Student: The target is a probable oxidoreductase from Nonlabens ulvanivorans.

Target sequence: MKKIIYILAAIAVLSCKESENKALEKEVVQVVAQDATIEITPILTDSISVRALDYGNGNYWYAGSKGSYGSIDVTTGSPTRGLIKLNEDEDVEFRSIATTSNYTYILTAGNPALIYKIAHKDGAVEHVYTEVEERVFYDSMKFWNDDEGIAMGDPMGGCFSIIKTYDGGKTWGETSMYRITRFCSR

Starting minibinder: SKYRLLVAFDYEKGDEPMTDYFLIKVSPKLLEIVLKALQELSKNETAEEQDKFIEFMDEVAKKYNGSLDKLVKLFKKHKGVKKIIIEVEEIPD

In silico complex, binder last:
Amino acid sequence: MKKIIYILAAIAVLSCKESENKALEKEVVQVVAQDATIEITPILTDSISVRALDYGNGNYWYAGSKGSYGSIDVTTGSPTRGLIKLNEDEDVEFRSIATTSNYTYILTAGNPALIYKIAHKDGAVEHVYTEVEERVFYDSMKFWNDDEGIAMGDPMGGCFSIIKTYDGGKTWGETSMYRITRFCSR
Amino acid sequence: SKYRLLVAFDYEKGDEPMTDYFLIKVSPKLLEIVLKALQELSKNETAEEQDKFIEFMDEVAKKYNGSLDKLVKLFKKHKGVKKIIIEVEEIPD
Repeated sequence: MKKIIYILAAIAVLSCKESENKALEKEVVQVVAQDATIEITPILTDSISVRALDYGNGNYWYAGSKGSYGSIDVTTGSPTRGLIKLNEDEDVEFRSIATTSNYTYILTAGNPALIYKIAHKDGAVEHVYTEVEERVFYDSMKFWNDDEGIAMGDPMGGCFSIIKTYDGGKTWGETSMYRITRFCSR
Repeated sequence: SKYRLLVAFDYEKGDEPMTDYFLIKVSPKLLEIVLKALQELSKNETAEEQDKFIEFMDEVAKKYNGSLDKLVKLFKKHKGVKKIIIEVEEIPD
């Protein structure tokens, strides 16, 4: 299966909407309605701000504000909710999610950068990475197989944050192959 | 084959953040149209701008493709969306 992740933000950078509407209308005209179907099924409403979605192991996975994460069974629509808190007064905000055959990984946005590894079998949560840096920021994470993955973030002050795993998220570290992180004077 | 989209609409109810989740199953012929419509909706900063786009989509659905009526109905229920997140999966036959 191919997974394509789109994150669409309402922050407007462009205001040229009429030409895009016209292009969309032209595409619609080309579609024969008899062979074209849309089904929409509501699943869940949650009192969080969602930051990341993924699919794996028969579930949709989500993570967002207030330390909230969860899964939605794609067949039944049944949700399972989880919550991770550092302490009573400190909320984490998840920004990135990635899924492998047996695990889902969630990563916080900024300081501290925390990765949690969630077992698909029983939902067990393991804390597998901590980075405490004032400017640390990760906003994406991806695995291309069950063992190898990367997490990356926008530079805050001209430095990229990059870490990799080669062992299924058991350990994460910087690599010399990403010279951008070496040029940052932090 | 068909496509299954998990779509999350991020909005506010009063001062509280809220997210609604939907599964959209769509024919391959409509996939790009649905993705572009979701993208165009999210580009509008204000509810008024979103209303204008929804009215445009409503006219297009009525004139050319009634399959889009369900998508338009979804948009009408979610005015003032701040962010839309989409995960797409191809479902084999």

Tutor: Every structure and effect here comes from a computed prediction of the interface, not from measurement.

Student: What do the binder substitutions E16→T and E89→W do in round one?

Tutor: E16 forms a salt bridge with target K66, and E89 hydrogen-bonds to target Y55. The variant scores level with the parent sequence, which is kept. W89 lies against target D54, Y55 and Y60, perhaps offsetting the lost polar bonds.

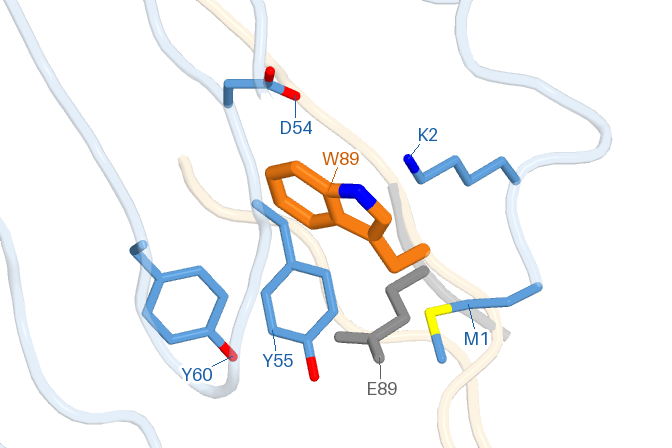
E89→W near target D54, Y55 and Y60, with the old side chain gray, the new one orange and target residues blue. Here and below, any dashes link polar atoms that lie close in one sampled model; the text counts only contacts that most of the models share.

Student: And E32→R with K43→E?

Tutor: E32 sits near the like-charged target E27, while K43 pairs with target E20. The modelled interface holds steady, so neither is kept. R32 gains a salt bridge and E43 trades one for repulsion, which probably cancels out.

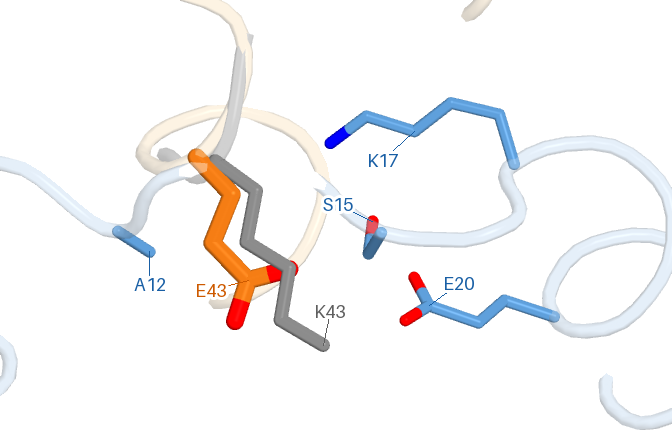
K43→E near target K17 and E20.

Student: What about Y64→R and I86→V?

Tutor: Y64 hydrogen-bonds to target E25 and rests on V29; I86 only grazes the target. The pair is predicted to destabilize the complex and is dropped. R64 meets target V28 and V29, a greasy patch that may suit a charge poorly.

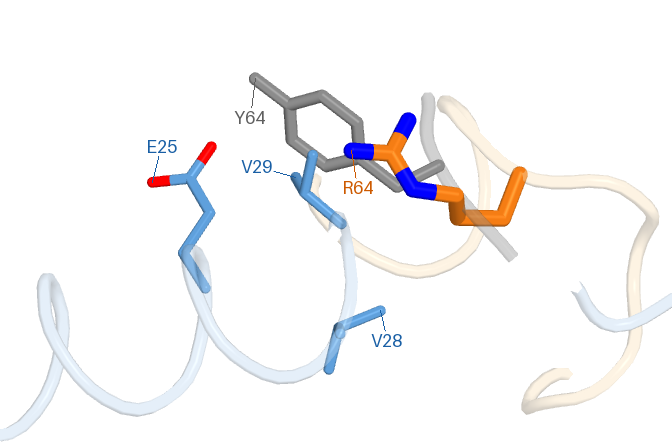
Y64→R near target E25, V28 and V29.

Student: Round four tries L30→I and I86→L.

Tutor: L30 touches target V31, A36 and I38, while I86 is peripheral. The prediction hardly moves, and the parent sequence stays. I30 still reaches A36 and I38, which apparently suffices.

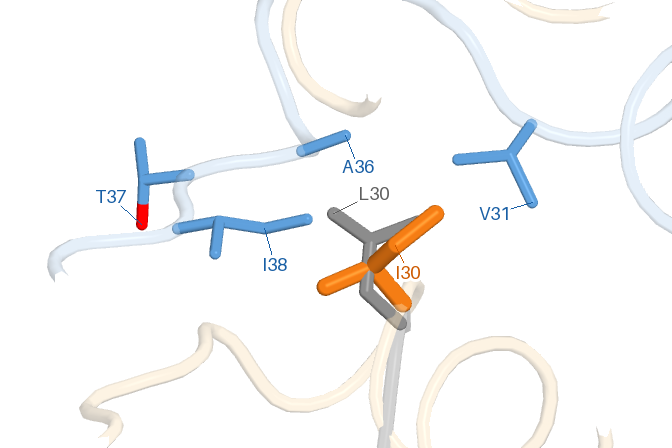
L30→I near target V31, A36 and I38.

Student: How do D10→N and K82→E fare?

Tutor: D10 hydrogen-bonds to target S49, and K82 has no lasting partner. The modelled interface improves, and both enter the parent sequence. N10 bonds to the backbone of target V50. An amide can donate hydrogen bonds where a carboxylate cannot, which may help, though the charge reversal at 82 could also contribute.

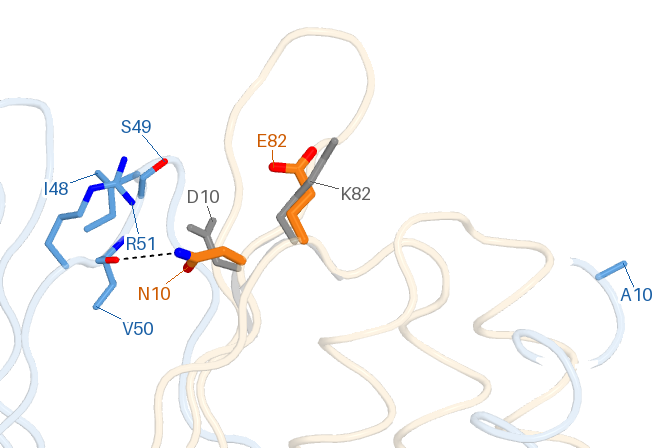
D10→N and K82→E, with target S49, V50 and R51.

Student: What follows from V26→Y and Y64→N?

Tutor: V26 brushes target T37 and I38, and Y64 lies on target E25 and V29. This variant scores below the parent sequence and is discarded. Y26 contacts I38, while N64 shifts to target V28 and V32. A polar amide among valines may be the cost, but either substitution could be responsible.

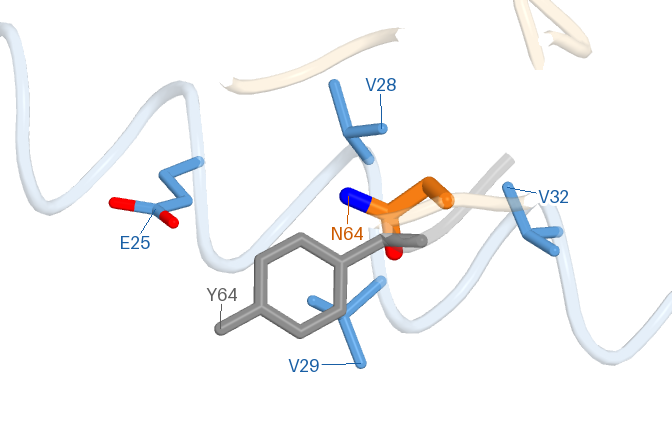
Y64→N near target E25, V28, V29 and V32.

Student: And L23→T with F56→Q?

Tutor: L23 pairs its backbone with target T41 and touches I43 and Y60; F56 rests on target N21 and E25. The modelled interface deteriorates, so both are dropped. T23 keeps its partners, Q56 disengages, and binder K36 loses its salt bridge to target E27. Reduced hydrophobic bulk is a possible cause, at either site.

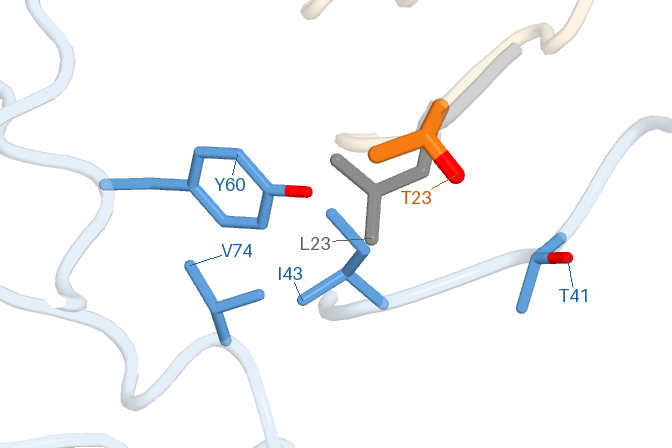
L23→T near target T41, I43 and Y60.

Student: What does I86→V do alone?

Tutor: I86 just skims target L53. No real change is predicted, and the parent sequence stands. V86 has no persistent contact, and its neutrality points to Y64→R as the likely problem in round three.

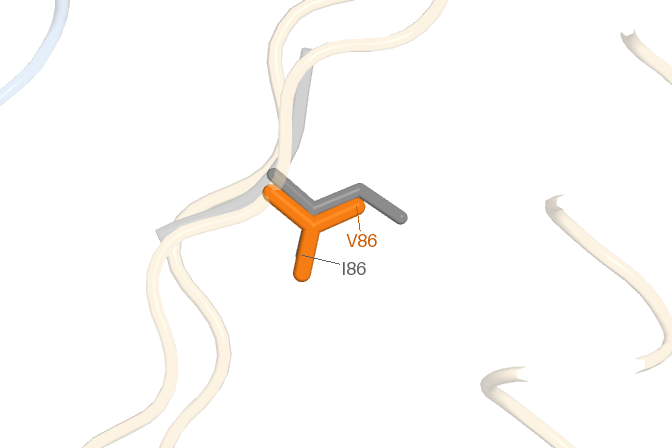
I86→V, with no target residue close enough to draw.

Student: Round nine brings L23→H and L68→I.

Tutor: L23 sits against target I43 and Y60, and L68 against target V28. The result is a tie, with neither retained. Those contacts survive, and H23 adds a hydrogen bond to Y60, perhaps only repaying the cost of burying a polar ring.

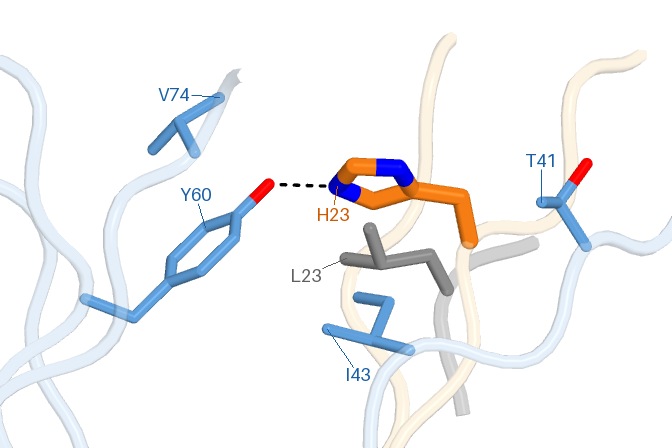
L23→H near target T41, I43 and Y60.

Student: What about L30→A and E89→Q?

Tutor: L30 spans target V31 and A36 through I38, while E89 bonds to target Y55. The variant scores alongside the parent sequence and is set aside. A30 keeps only I38, and Q89 adds a bond to target Y60. Binder V26 and V34 now also meet I38, possibly compensating for the smaller side chain.

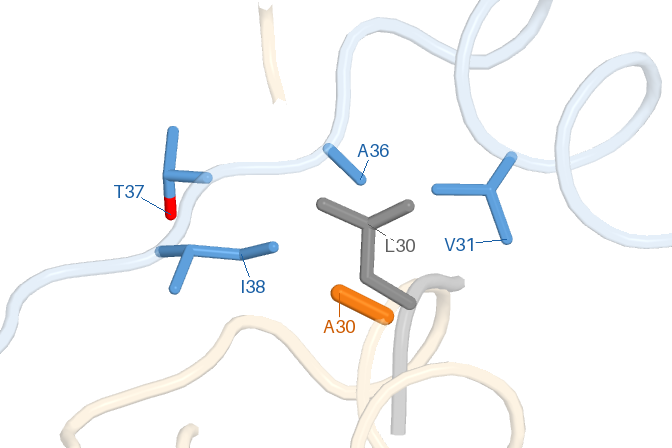
L30→A near target V31, A36 and I38.

Student: And Y21→F by itself?

Tutor: Y21 pairs its backbone with target I43 and L44, its ring among L44, V50 and Y62. The substitution is predicted to stabilize the complex and is carried forward. F21 keeps all this and adds target I72, which binder L6 now touches too. This largely nonpolar pocket probably prefers a ring without a hydroxyl, a group that must shed water to be buried.

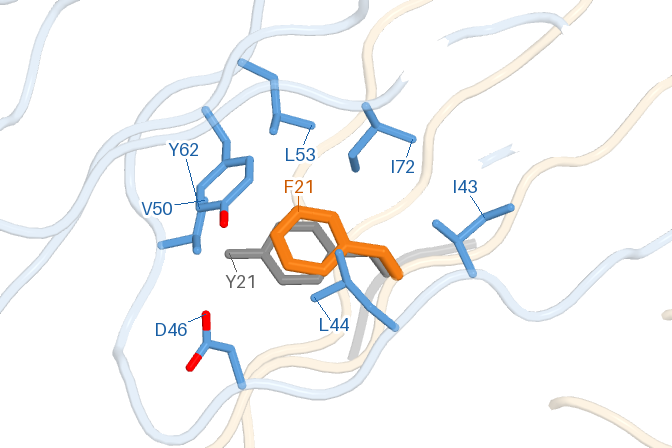
Y21→F near target L44, V50, Y62 and I72.

Student: How about K29→E and E87→Y?

Tutor: K29 touches target V31; E87 lies on target L53, Y55, Y60 and the like-charged D54. The modelled interface is about as good as before, so the parent sequence remains. E29 keeps V31, while Y87 exchanges L53 and D54 for target K2 and I4. Losing that packing may offset the relief from repulsion.

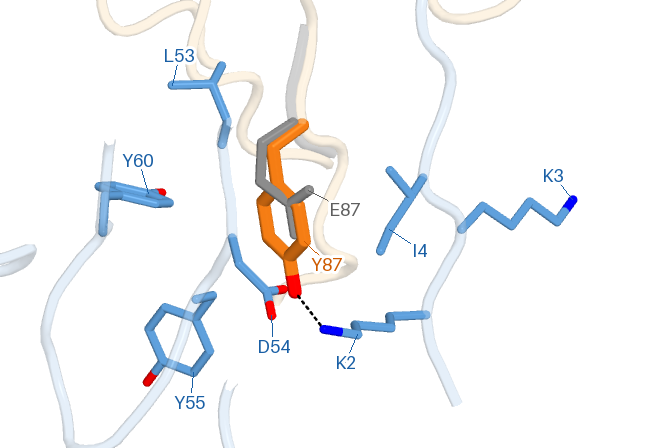
E87→Y near target K2, I4, D54, Y55 and Y60.

Student: Round thirteen pairs Y64→V with K83→V.

Tutor: Y64 bonds to target E25, and K83 sits near the positive target R51. The effect is predicted to be neutral, and neither is adopted. V83 scarcely reaches R51, and V64 settles on target V29 and V32. Given the arginine and asparagine results, hydrophobic character at 64 may matter more than the hydrogen bond.

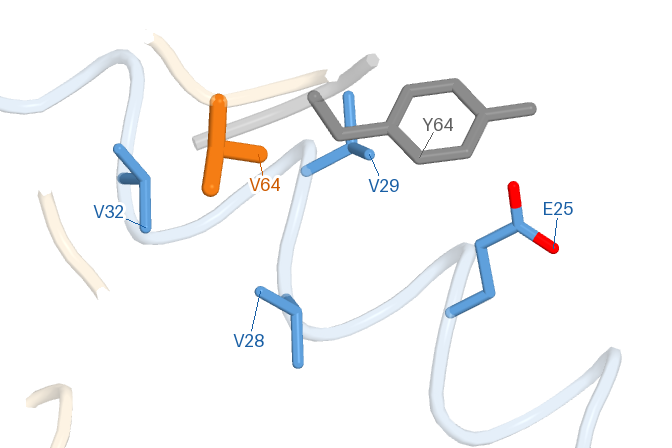
Y64→V near target E25, V29 and V32.

Student: What happens with K70→E and E87→I?

Tutor: K70 bonds to the backbone of target I38, and E87 still faces target D54. The pair scores above the parent sequence and is kept. E70 only brushes target I40, while I87 covers target L53, D54, Y55 and Y60. Unlike tyrosine, isoleucine removes the repulsion while keeping L53, a plausible explanation, although neither substitution is tested alone.

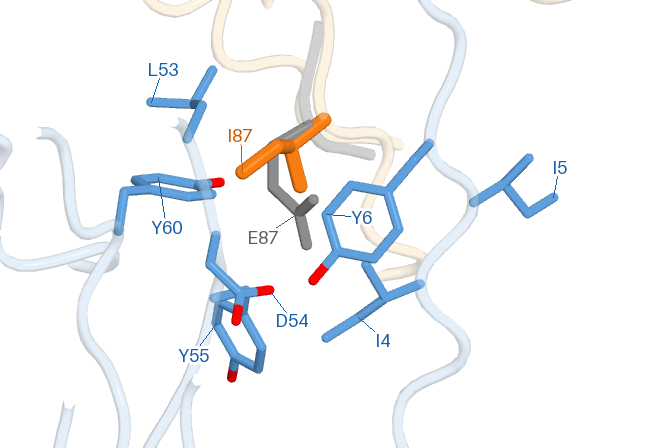
E87→I near target L53, D54, Y55 and Y60.

Student: And M18→I with F56→Y?

Tutor: M18 rests on target S47, and F56 on target N21 and E25. The prediction is essentially unchanged, as is the parent sequence. I18 makes only glancing contacts and Y56 no steady ones, so disengagement at 56 probably cannot explain round seven alone.

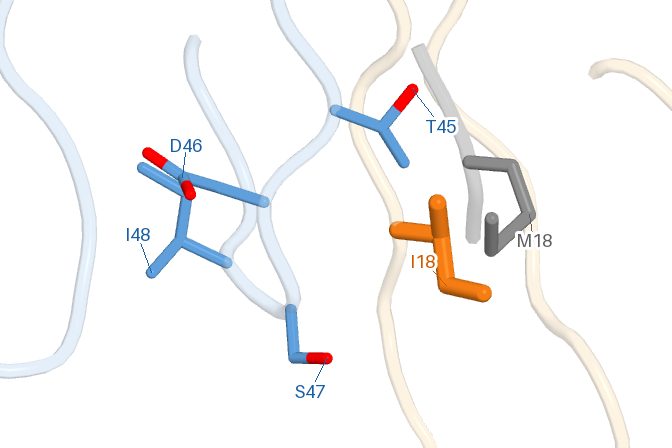
M18→I near target T45, D46, S47 and I48.

Student: What does I84→V do?

Tutor: I84 grazes target I7 and L8. The variant ties with the parent sequence and is not kept. V84 loses those faint contacts, which presumably contribute little.

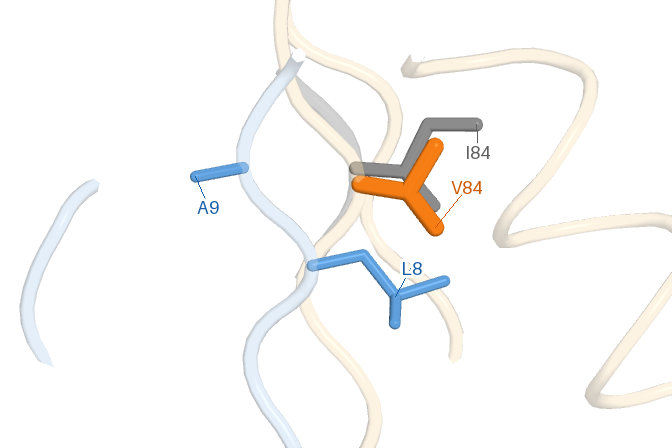
I84→V near target L8 and A9.

Student: And I84→V together with V88→D?

Tutor: Like I84, V88 is marginal, skimming target K3 and I4. The modelled interface neither improves nor deteriorates, and the parent sequence stays. Both new residues remain at the fringe. Binder Y64 loses target E25, again suggesting that bond is dispensable, though a new salt bridge from binder K63 to E25 may compensate.

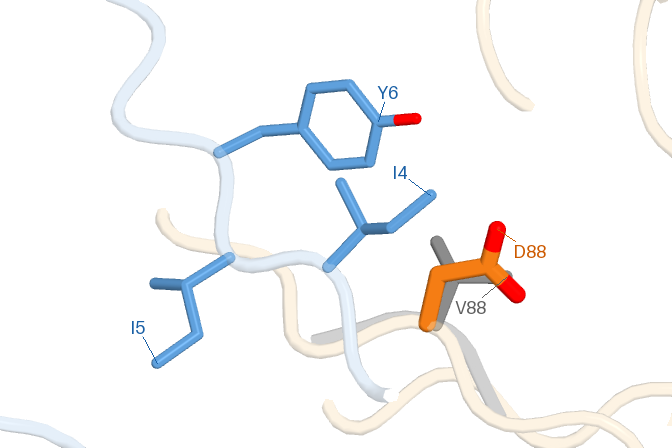
V88→D near target I4, I5 and Y6.

Student: What about R4→F and L6→D?

Tutor: R4 hydrogen-bonds to target Y60 and the V74 backbone, while L6 nestles against target L53, Y60 and I72. The pair is predicted to destabilize the complex severely and is rejected. F4 touches V74 without either bond, and D6 keeps only Y60. A carboxylate in a hydrophobic patch is probably costly, but the lost arginine bonds may matter too.

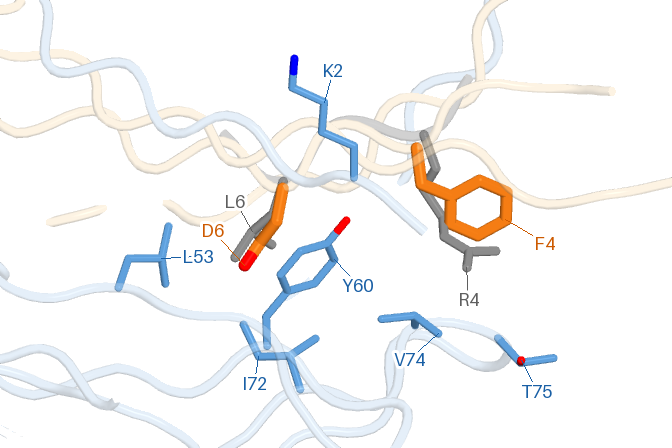
L6→D and R4→F near target L53, Y60, I72 and V74.

Student: Which design is best overall?

Tutor: The one from round fourteen, carrying D10→N, Y21→F, K70→E, K82→E and E87→I. It scores far above the start, and its interface is confidently predicted.

Final sequence: SKYRLLVAFNYEKGDEPMTDFFLIKVSPKLLEIVLKALQELSKNETAEEQDKFIEFMDEVAKKYNGSLDELVKLFKKHKGVEKIIIIVEEIPD

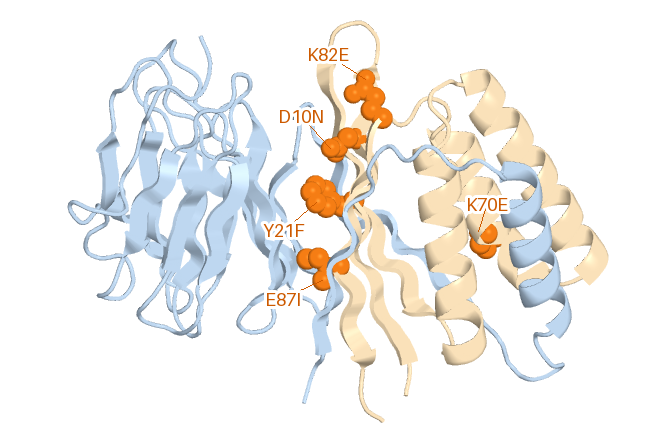
The final complex, with the target pale blue, the binder pale orange and side chains that differ from the start as orange spheres.

Student: So what does this target want from a binder?

Tutor: The predictions favor a binder strand, roughly residues 17 to 25, paired backbone to backbone with the target, and hydrophobic side chains covering the target's sheet. The clearest case is phenylalanine at binder 21, facing target L44, V50, Y62 and I72. Paired substitutions also support leucine at 6, isoleucine at 87, and the hydrogen-bonding arginine at 4 and asparagine at 10.

Against the target's helix, they favor tyrosine or valine at binder 64 over arginine or asparagine. Binder positions 30, 84, 86 and 89 appear tolerant. The models argue against a buried hydroxyl at 21, threonine at 23 combined with glutamine at 56, and probably an acid at 87 beside target D54 or at 6 in the hydrophobic patch.